# Designing a nanobody against a phage gp6-like connector protein

The target is a phage gp6-like head-tail connector protein from Burkholderiales.

Target sequence: MTTLQQAKDHLRVDGDDEDTLIGSMIDAATQAALDYLNLDAIPDPVPAPVEAAILLQVGDLYANREAGGDKQYFTNETYRRLLDPYREMGV

Starting nanobody, numbered sequentially rather than by an antibody scheme: QVQLVESGGGSVQAGGSLRLSCAASGSISSFNYTGWYRQAPGKQRELVAAIFQYGVTRYADFVKGRFTISRDNAKNTVYLQMNSLKPEDTAVYYCKAYTYDFSSGGRVDHYWGQGTQVTVSS

Backbone model:
Amino acid sequence: MTTLQQAKDHLRVDGDDEDTLIGSMIDAATQAALDYLNLDAIPDPVPAPVEAAILLQVGDLYANREAGGDKQYFTNETYRRLLDPYREMGV
Amino acid sequence: QVQLVESGGGSVQAGGSLRLSCAASGSISSFNYTGWYRQAPGKQRELVAAIFQYGVTRYADFVKGRFTISRDNAKNTVYLQMNSLKPEDTAVYYCKAYTYDFSSGGRVDHYWGQGTQVTVSS
Repeated sequence: MTTLQQAKDHLRVDGDDEDTLIGSMIDAATQAALDYLNLDAIPDPVPAPVEAAILLQVGDLYANREAGGDKQYFTNETYRRLLDPYREMGV
Repeated sequence: QVQLVESGGGSVQAGGSLRLSCAASGSISSFNYTGWYRQAPGKQRELVAAIFQYGVTRYADFVKGRFTISRDNAKNTVYLQMNSLKPEDTAVYYCKAYTYDFSSGGRVDHYWGQGTQVTVSS
């Protein structure tokens, strides 16, 4: 199952009409997670909380896809709690 | 099976330009992430630029608009256009790609190219 299909399952989206839009949301959520974690690449294996944070952000972006407003996380505190254990701190 | 082949490296004068190519071959025709990294002697490998599967790009701060990453899906090739080159850009440049699938236990498959030398003379 592709990452796109996992996101579509998470969103309960059928059909392919929004594939490019949802794909760009996956990219954006993944980039945001890497930036927050201060990492250059997704950890191997991908920690379940990191996967959850990425999908949570995709869900938030998708829910707000028509609003045109500022980006906001569905829950900022939940996102941080999922990711904080995996952050690379500066030396 | 899957191979990444870098090309386009070489020697150039400061202020010059080079275009690096990373061509993918084998059974995988798309990656979730393709990135360019560089390593100068005695330094750690560092990200230069990356492009995600659906076109989102990421650049290191030192790039400062001088480099552009792009992808040609028909050729299965990712490019790094490097303009306004400085001696500090001298390094071996590596192409890295990976795939991940959340449903596969979070496994990430990594692919590296062999590296291509970029040398910038003052």

All structures and binding outcomes here are computed predictions, not measurements.

## The CDR2 and CDR3 loops

Could F52R + Y54I weaken the predicted interaction with the target?

Result: Yes, it likely weakens it greatly. In the baseline, here the starting design, CDR2's Phe52 rests against the target's helical Asp27, Thr30, Gln31 and Leu34, while Tyr54 covers target Leu4, Gly23 and Asp27. With both rings gone, no reliable bound structure emerges, and neither swap can be singled out.

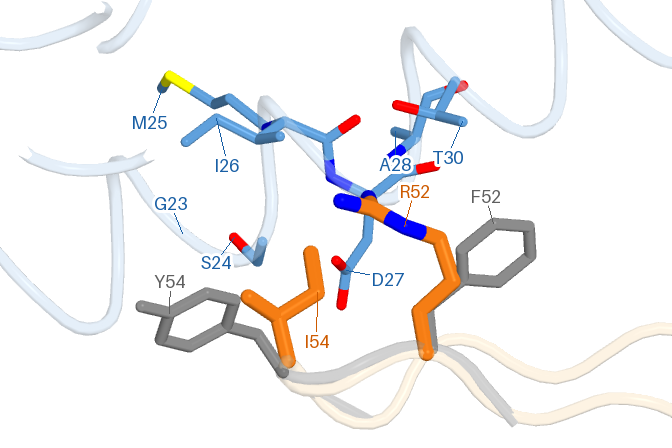
F52R + Y54I on the earlier pose near target Gly23, Asp27 and Thr30, with old side chains gray, new ones orange and target residues blue. Throughout, dashed lines are the polar contacts of just the one model drawn; the text goes by what most predictions agree on, which may be fewer bonds.

What would you expect F52A to do to binding strength, if anything?

Result: Probably weaken it sharply. This swap alone leaves the nanobody without a dependable placement. Alanine's methyl group presumably cannot cover the helical surface from target Asp27 to Leu34 as the ring does.

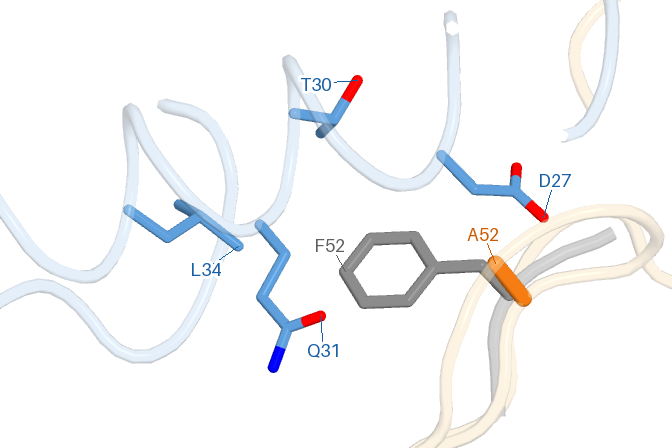
F52A on the earlier pose, with target Asp27, Thr30, Gln31 and Leu34.

Will the target be bound less tightly in the model after Y54F + F102N?

Result: Yes, far less tightly. The binder's Phe102, in CDR3, nestles among target Thr3, Gln6, Glu51, Ile54 and Leu55. Small, polar asparagine seems a poorer match for that partly greasy site. Binder position 54 loses only a hydroxyl, but the uncertain pose cannot separate the effects.

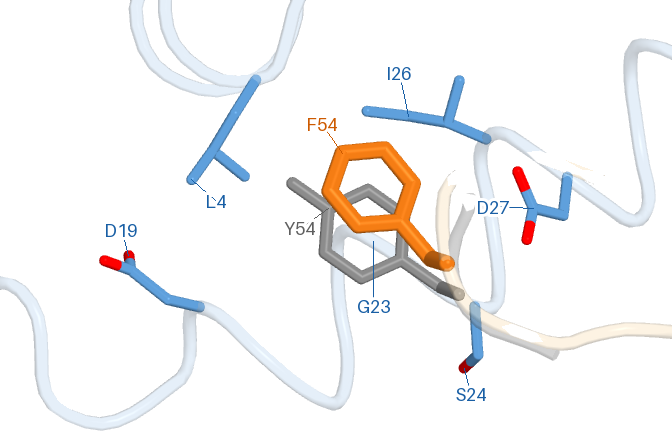
Y54F beside target Leu4, Gly23 and Asp27.

With V108I, is predicted binding tightened or loosened?

Result: Greatly loosened, by the look of it. CDR3's Val108 lies against the target's loop residue Asp44 and hydrogen-bonds to it through the backbone. Isoleucine adds just one carbon, yet no convincing complex forms. Space may be tight, though the contacts do not explain so large an effect.

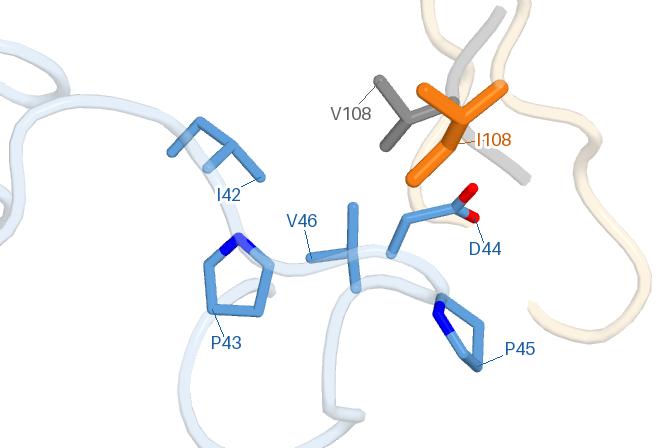
V108I on the earlier pose, along target Ile42 to Val46.

Compare Y54S + F102I + S103L with the baseline: which is predicted to bind more tightly?

Result: The baseline, by far. The variant, whose position is unresolved, gives up rings in both loops and puts leucine where binder Ser103 touches target Gln6. Lost aromatic packing and added bulk are both plausible causes.

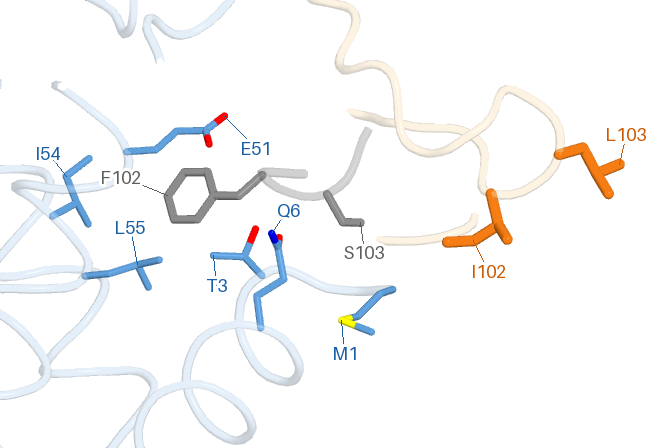
F102I + S103L on the earlier pose, near target Thr3, Gln6, Glu51 and Ile54.

Evaluate R107S + V108L: is it predicted to be a better, worse or equivalent binder?

Result: A much worse binder, with no trustworthy pose. Binder Arg107 only grazes target Asp44 in the baseline, so suspicion falls on Leu108, another enlargement of the valine, although it is not tested alone.

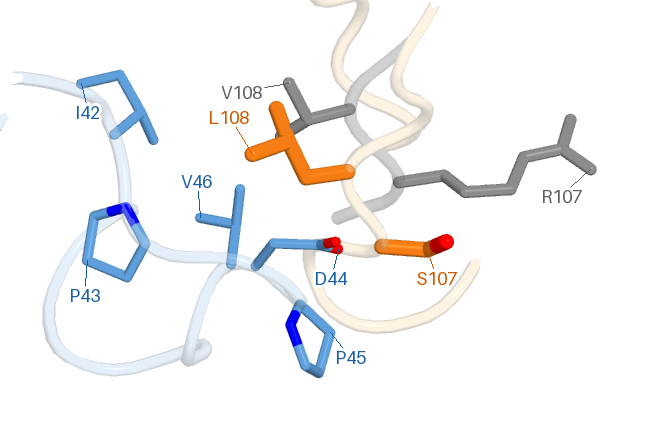
R107S + V108L beside target Pro43, Asp44 and Pro45.

Could Y98L + F102S + S103L weaken the modelled interaction?

Result: Yes, it likely weakens it severely. These CDR3 swaps alter the residue on target Ala41, remove the Phe102 ring and enlarge its neighbor by target Gln6. The model settles on no complex. Serine probably leaves the ring's site unfilled, but the other swaps may contribute.

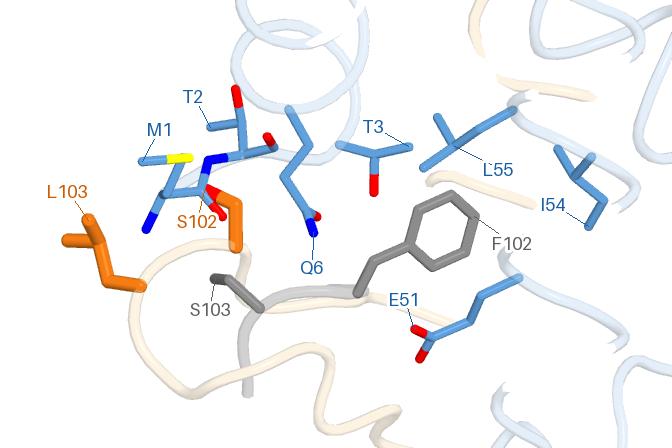
F102S + S103L on the earlier pose, with target Thr3, Gln6, Ile54 and Leu55.

What would you expect Y54H + S103A to do to binding?

Result: Probably weaken it a great deal, and the pose becomes unreliable. Histidine offers target Leu4 and Gly23 a smaller, more polar ring, while alanine removes a hydroxyl near target Gln6. Either modest change could be responsible.

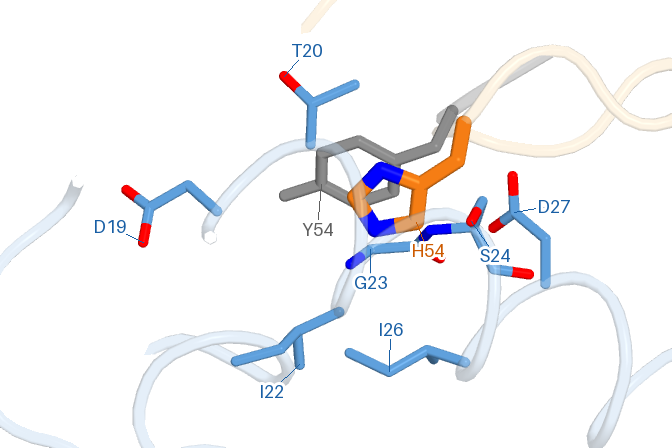
Y54H on the earlier pose, near target Gly23, Ser24 and Asp27.

## Around the target's Asp35 and Asp40

Will the target be bound less tightly in the model after R58K?

Result: No, more tightly. In CDR2, Arg58 forms a salt bridge with target Asp35 and a hydrogen bond to the backbone of target Leu39. Lysine keeps the bridge, drops that bond and lies against target Gln31. Its slimmer tip may let the nanobody settle differently: binder Phe102 reaches target Ile26 and binder Ser104 meets target Ala48 and Glu51, though binder Tyr100 loses a backbone hydrogen bond to target Thr3. R58K joins the baseline.

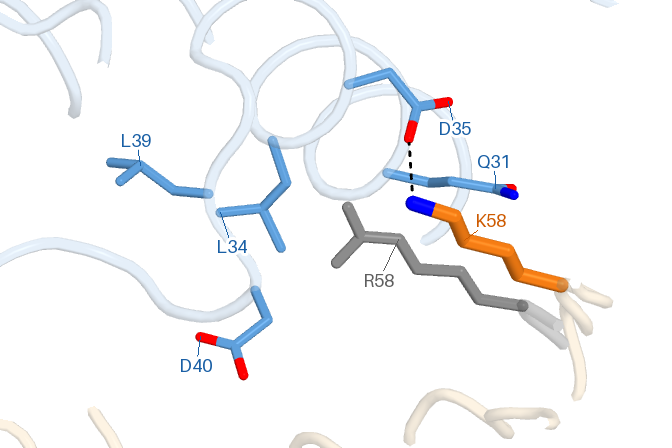
R58K with target Gln31, Asp35 and Leu39.

With Y33K + Y98I, is predicted binding tightened or loosened?

Result: Tightened, it seems. CDR1's Tyr33 hardly reaches target Asp40, whereas lysine makes a salt bridge to it and a hydrogen bond to its backbone. Ile98 gives up the tyrosine's bond to that backbone but still sits on target Ala41. Binder Tyr100 shifts from target Thr3 toward Ala41, and binder Phe102 loses its packing on target Gln6 and Ile26. The new charge pair is a plausible cause, though not isolated. Both swaps are carried forward.

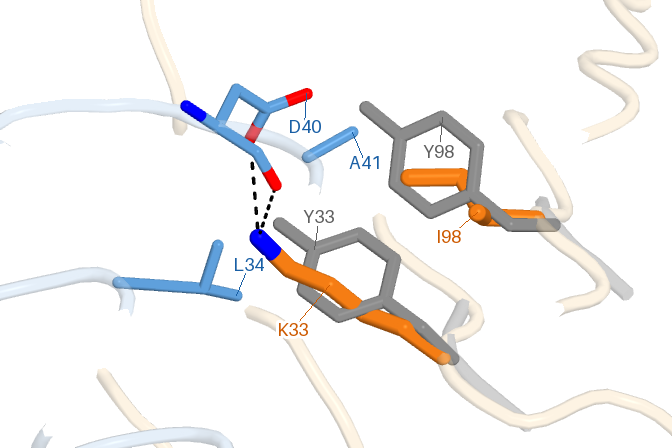
Y33K + Y98I near target Leu34, Asp40 and Ala41.

## The aromatic residues and their neighbors

Compare Y54Q + D101M + V108Y with the baseline: which should bind more tightly?

Result: The baseline, by a wide margin, and the variant has no stable placement. Binder Asp101 makes only glancing contact with target Gln6 and Val46. The likelier problems are the lost ring over target Gly23 and a bulky tyrosine beside target Asp44.

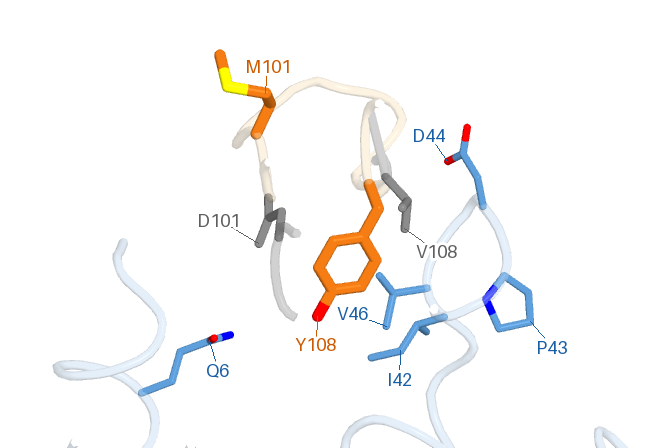
D101M + V108Y on the earlier pose, with target Gln6, Asp44 and Val46.

Evaluate K33W + F102K: better, worse or equivalent in predicted binding?

Result: Far worse, with no credible complex. Tryptophan cannot make the salt bridge to target Asp40. Lys102 might pair with target Glu51, but it also brings charge to a site where the ring touches target Ile42 and Ile54.

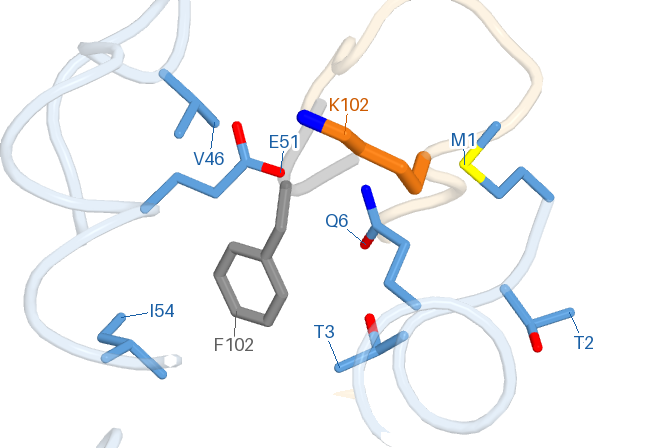
F102K on the earlier pose, among target Thr3, Glu51 and Ile54.

Could F52L + Y54D + Y100F weaken the predicted interaction?

Result: Yes, likely by a lot. Both CDR2 rings disappear, and the binder's new aspartate could repel target Asp27. Phe100 also lacks the hydroxyl that bonds to the backbone of target Ile42. Without a reliable structure, these costs cannot be separated.

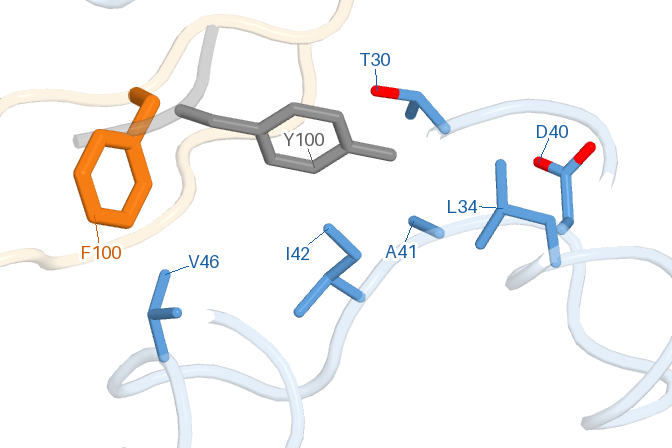
Y100F on the earlier pose, near target Thr30, Ala41 and Ile42.

What would you expect D101R + S103G + D109Y to do to binding?

Result: Probably strengthen it. In CDR3, Arg101 leans on target Met1, where aspartate contributed little. Gly103 exchanges serine's hydrogen bond to target Gln6 for a backbone bond to target Glu51. Like the aspartate before it, Tyr109 makes no lasting contact. Binder Tyr100 trades its contact with target Ala41 and its bond to the Ile42 backbone for packing on Thr3 and Val46.

Glycine's flexibility may help the loop fit, and shedding negative charge may suit this acidic target, but no swap earns sole credit. All three enter the baseline.

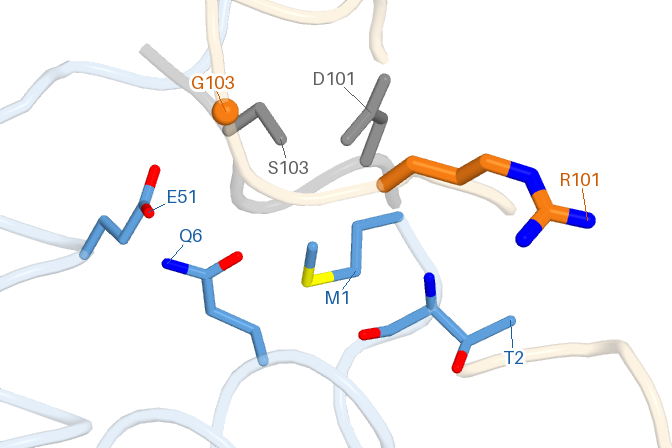
D101R + S103G with target Met1, Gln6 and Glu51.

Will the modelled grip on the target be looser after R107I?

Result: No, about equally tight. Binder Arg107 now packs against target Asp44 and forms a salt bridge, while isoleucine scarcely touches it. The bridge appears dispensable, perhaps because water competes for it. The baseline keeps arginine.

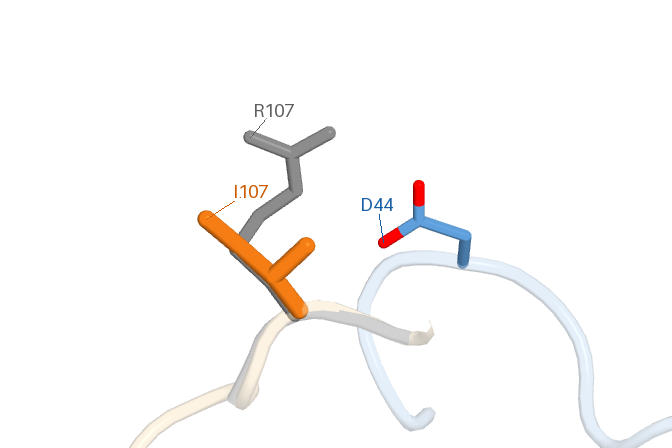
R107I beside target Asp44.

With Y54S + K58P + G103V, is predicted binding tightened or loosened?

Result: Drastically loosened, it appears, with no well-defined pose. Serine removes the ring on target Leu4, proline removes the salt bridge to target Asp35, and valine may hinder the backbone's approach to target Glu51. Any of these could matter.

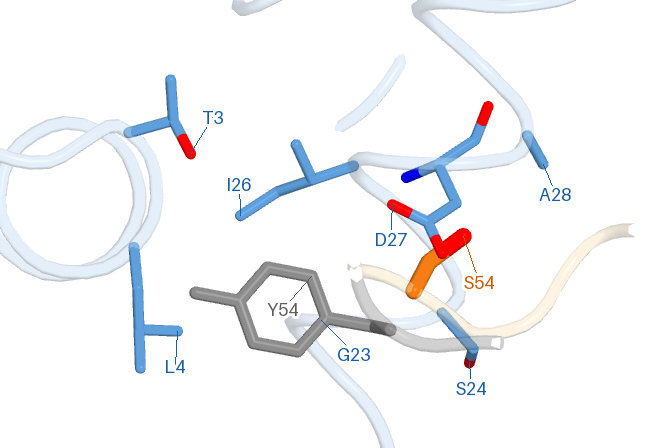
Y54S on the earlier pose, with target Leu4, Gly23 and Asp27.

Compare F52D + G103R with the baseline: which is expected to bind more tightly?

Result: The baseline, by far. The variant cannot be placed with confidence. Losing Phe52 is already very costly on its own, and aspartate adds negative charge near target Asp27. That masks whatever Arg103 does near target Glu51.

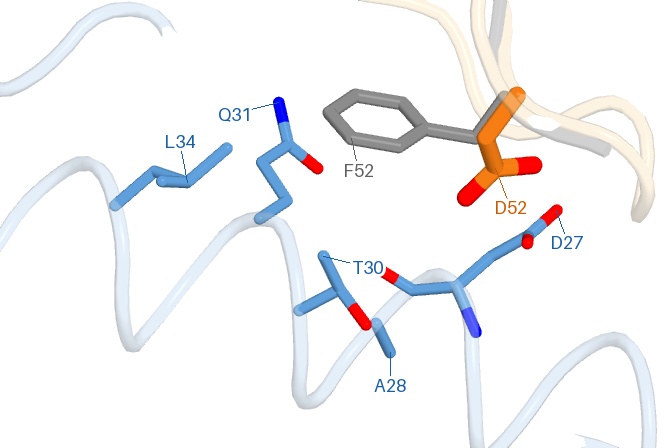
F52D on the earlier pose, facing target Asp27, Thr30, Gln31 and Leu34.

## The tip of CDR3

Evaluate R101P + F102W: a better, worse or equivalent binder in the prediction?

Result: A worse binder, though it keeps a pose. Trp102 retains most of phenylalanine's packing and hydrogen-bonds to target Thr3, but loses target Val46 and the backbone bond to target Met1. Pro101 also leaves Met1 and only brushes Val46. New CDR2 contacts with target Ser24 and Ile26 do not compensate. The larger ring or the stiffer backbone may displace the loop.

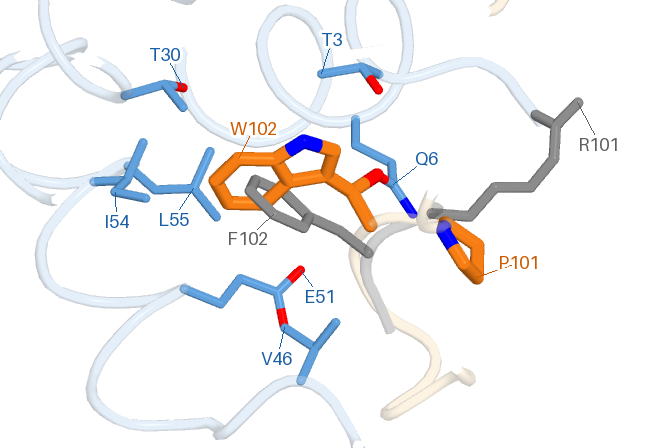
R101P + F102W among target Thr3, Val46, Glu51 and Ile54.

Could G105S weaken the predicted interaction?

Result: Unlikely; it should stay similar. Glycine and serine both just skim target Pro45 and Val46, so a small side chain apparently matters little here. The baseline keeps glycine.

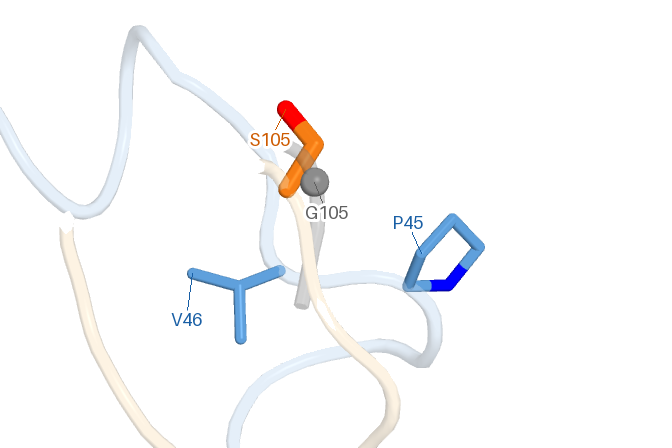
G105S near target Pro45 and Val46.

## What the target wants

The best design carries Y33K + R58K + Y98I + D101R + S103G + D109Y and is predicted to bind far better than the start, with a confidently modelled interface.

Final sequence: QVQLVESGGGSVQAGGSLRLSCAASGSISSFNKTGWYRQAPGKQRELVAAIFQYGVTKYADFVKGRFTISRDNAKNTVYLQMNSLKPEDTAVYYCKAITYRFGSGGRVYHYWGQGTQVTVSS

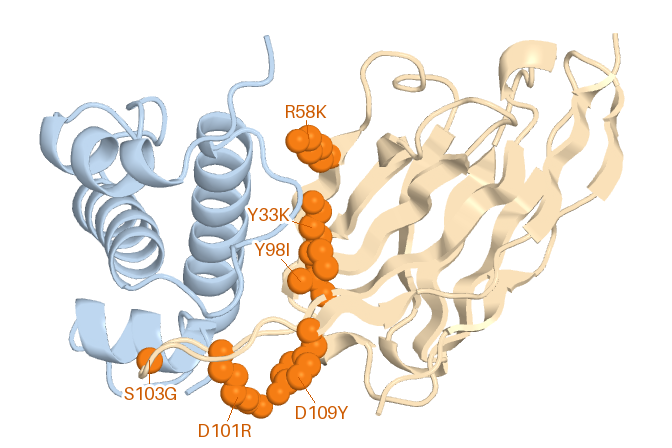
The final complex, with the target pale blue, the binder pale orange and side chains that differ from the start as orange spheres.

The predictions favor aromatic side chains on the target's helices. Binder Phe52 covers the surface from target Asp27 to Leu34, binder Tyr54 lies over target Leu4 and Gly23, and binder Phe102 fills the site by target Thr3, Ile54 and Leu55. Binder Tyr100 adds packing on target Ile42 and Val46. Every variant replacing one of these rings fares worse, though only Phe52 is tested alone.

They also favor positive charge facing the target's acids: binder Lys58 at Asp35, and Lys33, alongside the unchanged Lys96, at Asp40. Ile98 suffices against target Ala41, and Arg101 with a flexible Gly103 accompanies better predicted binding. Backbone hydrogen bonds tie CDR2 to target Asp27, and CDR3 to target Met1, Asp44, Val46 and Glu51.

Binder position 105 tolerates serine and 107 tolerates isoleucine, without gain. The predictions argue against enlarging Val108, giving up the aromatic rings and, less certainly, adding bulk at 103 or placing acids near target Asp27.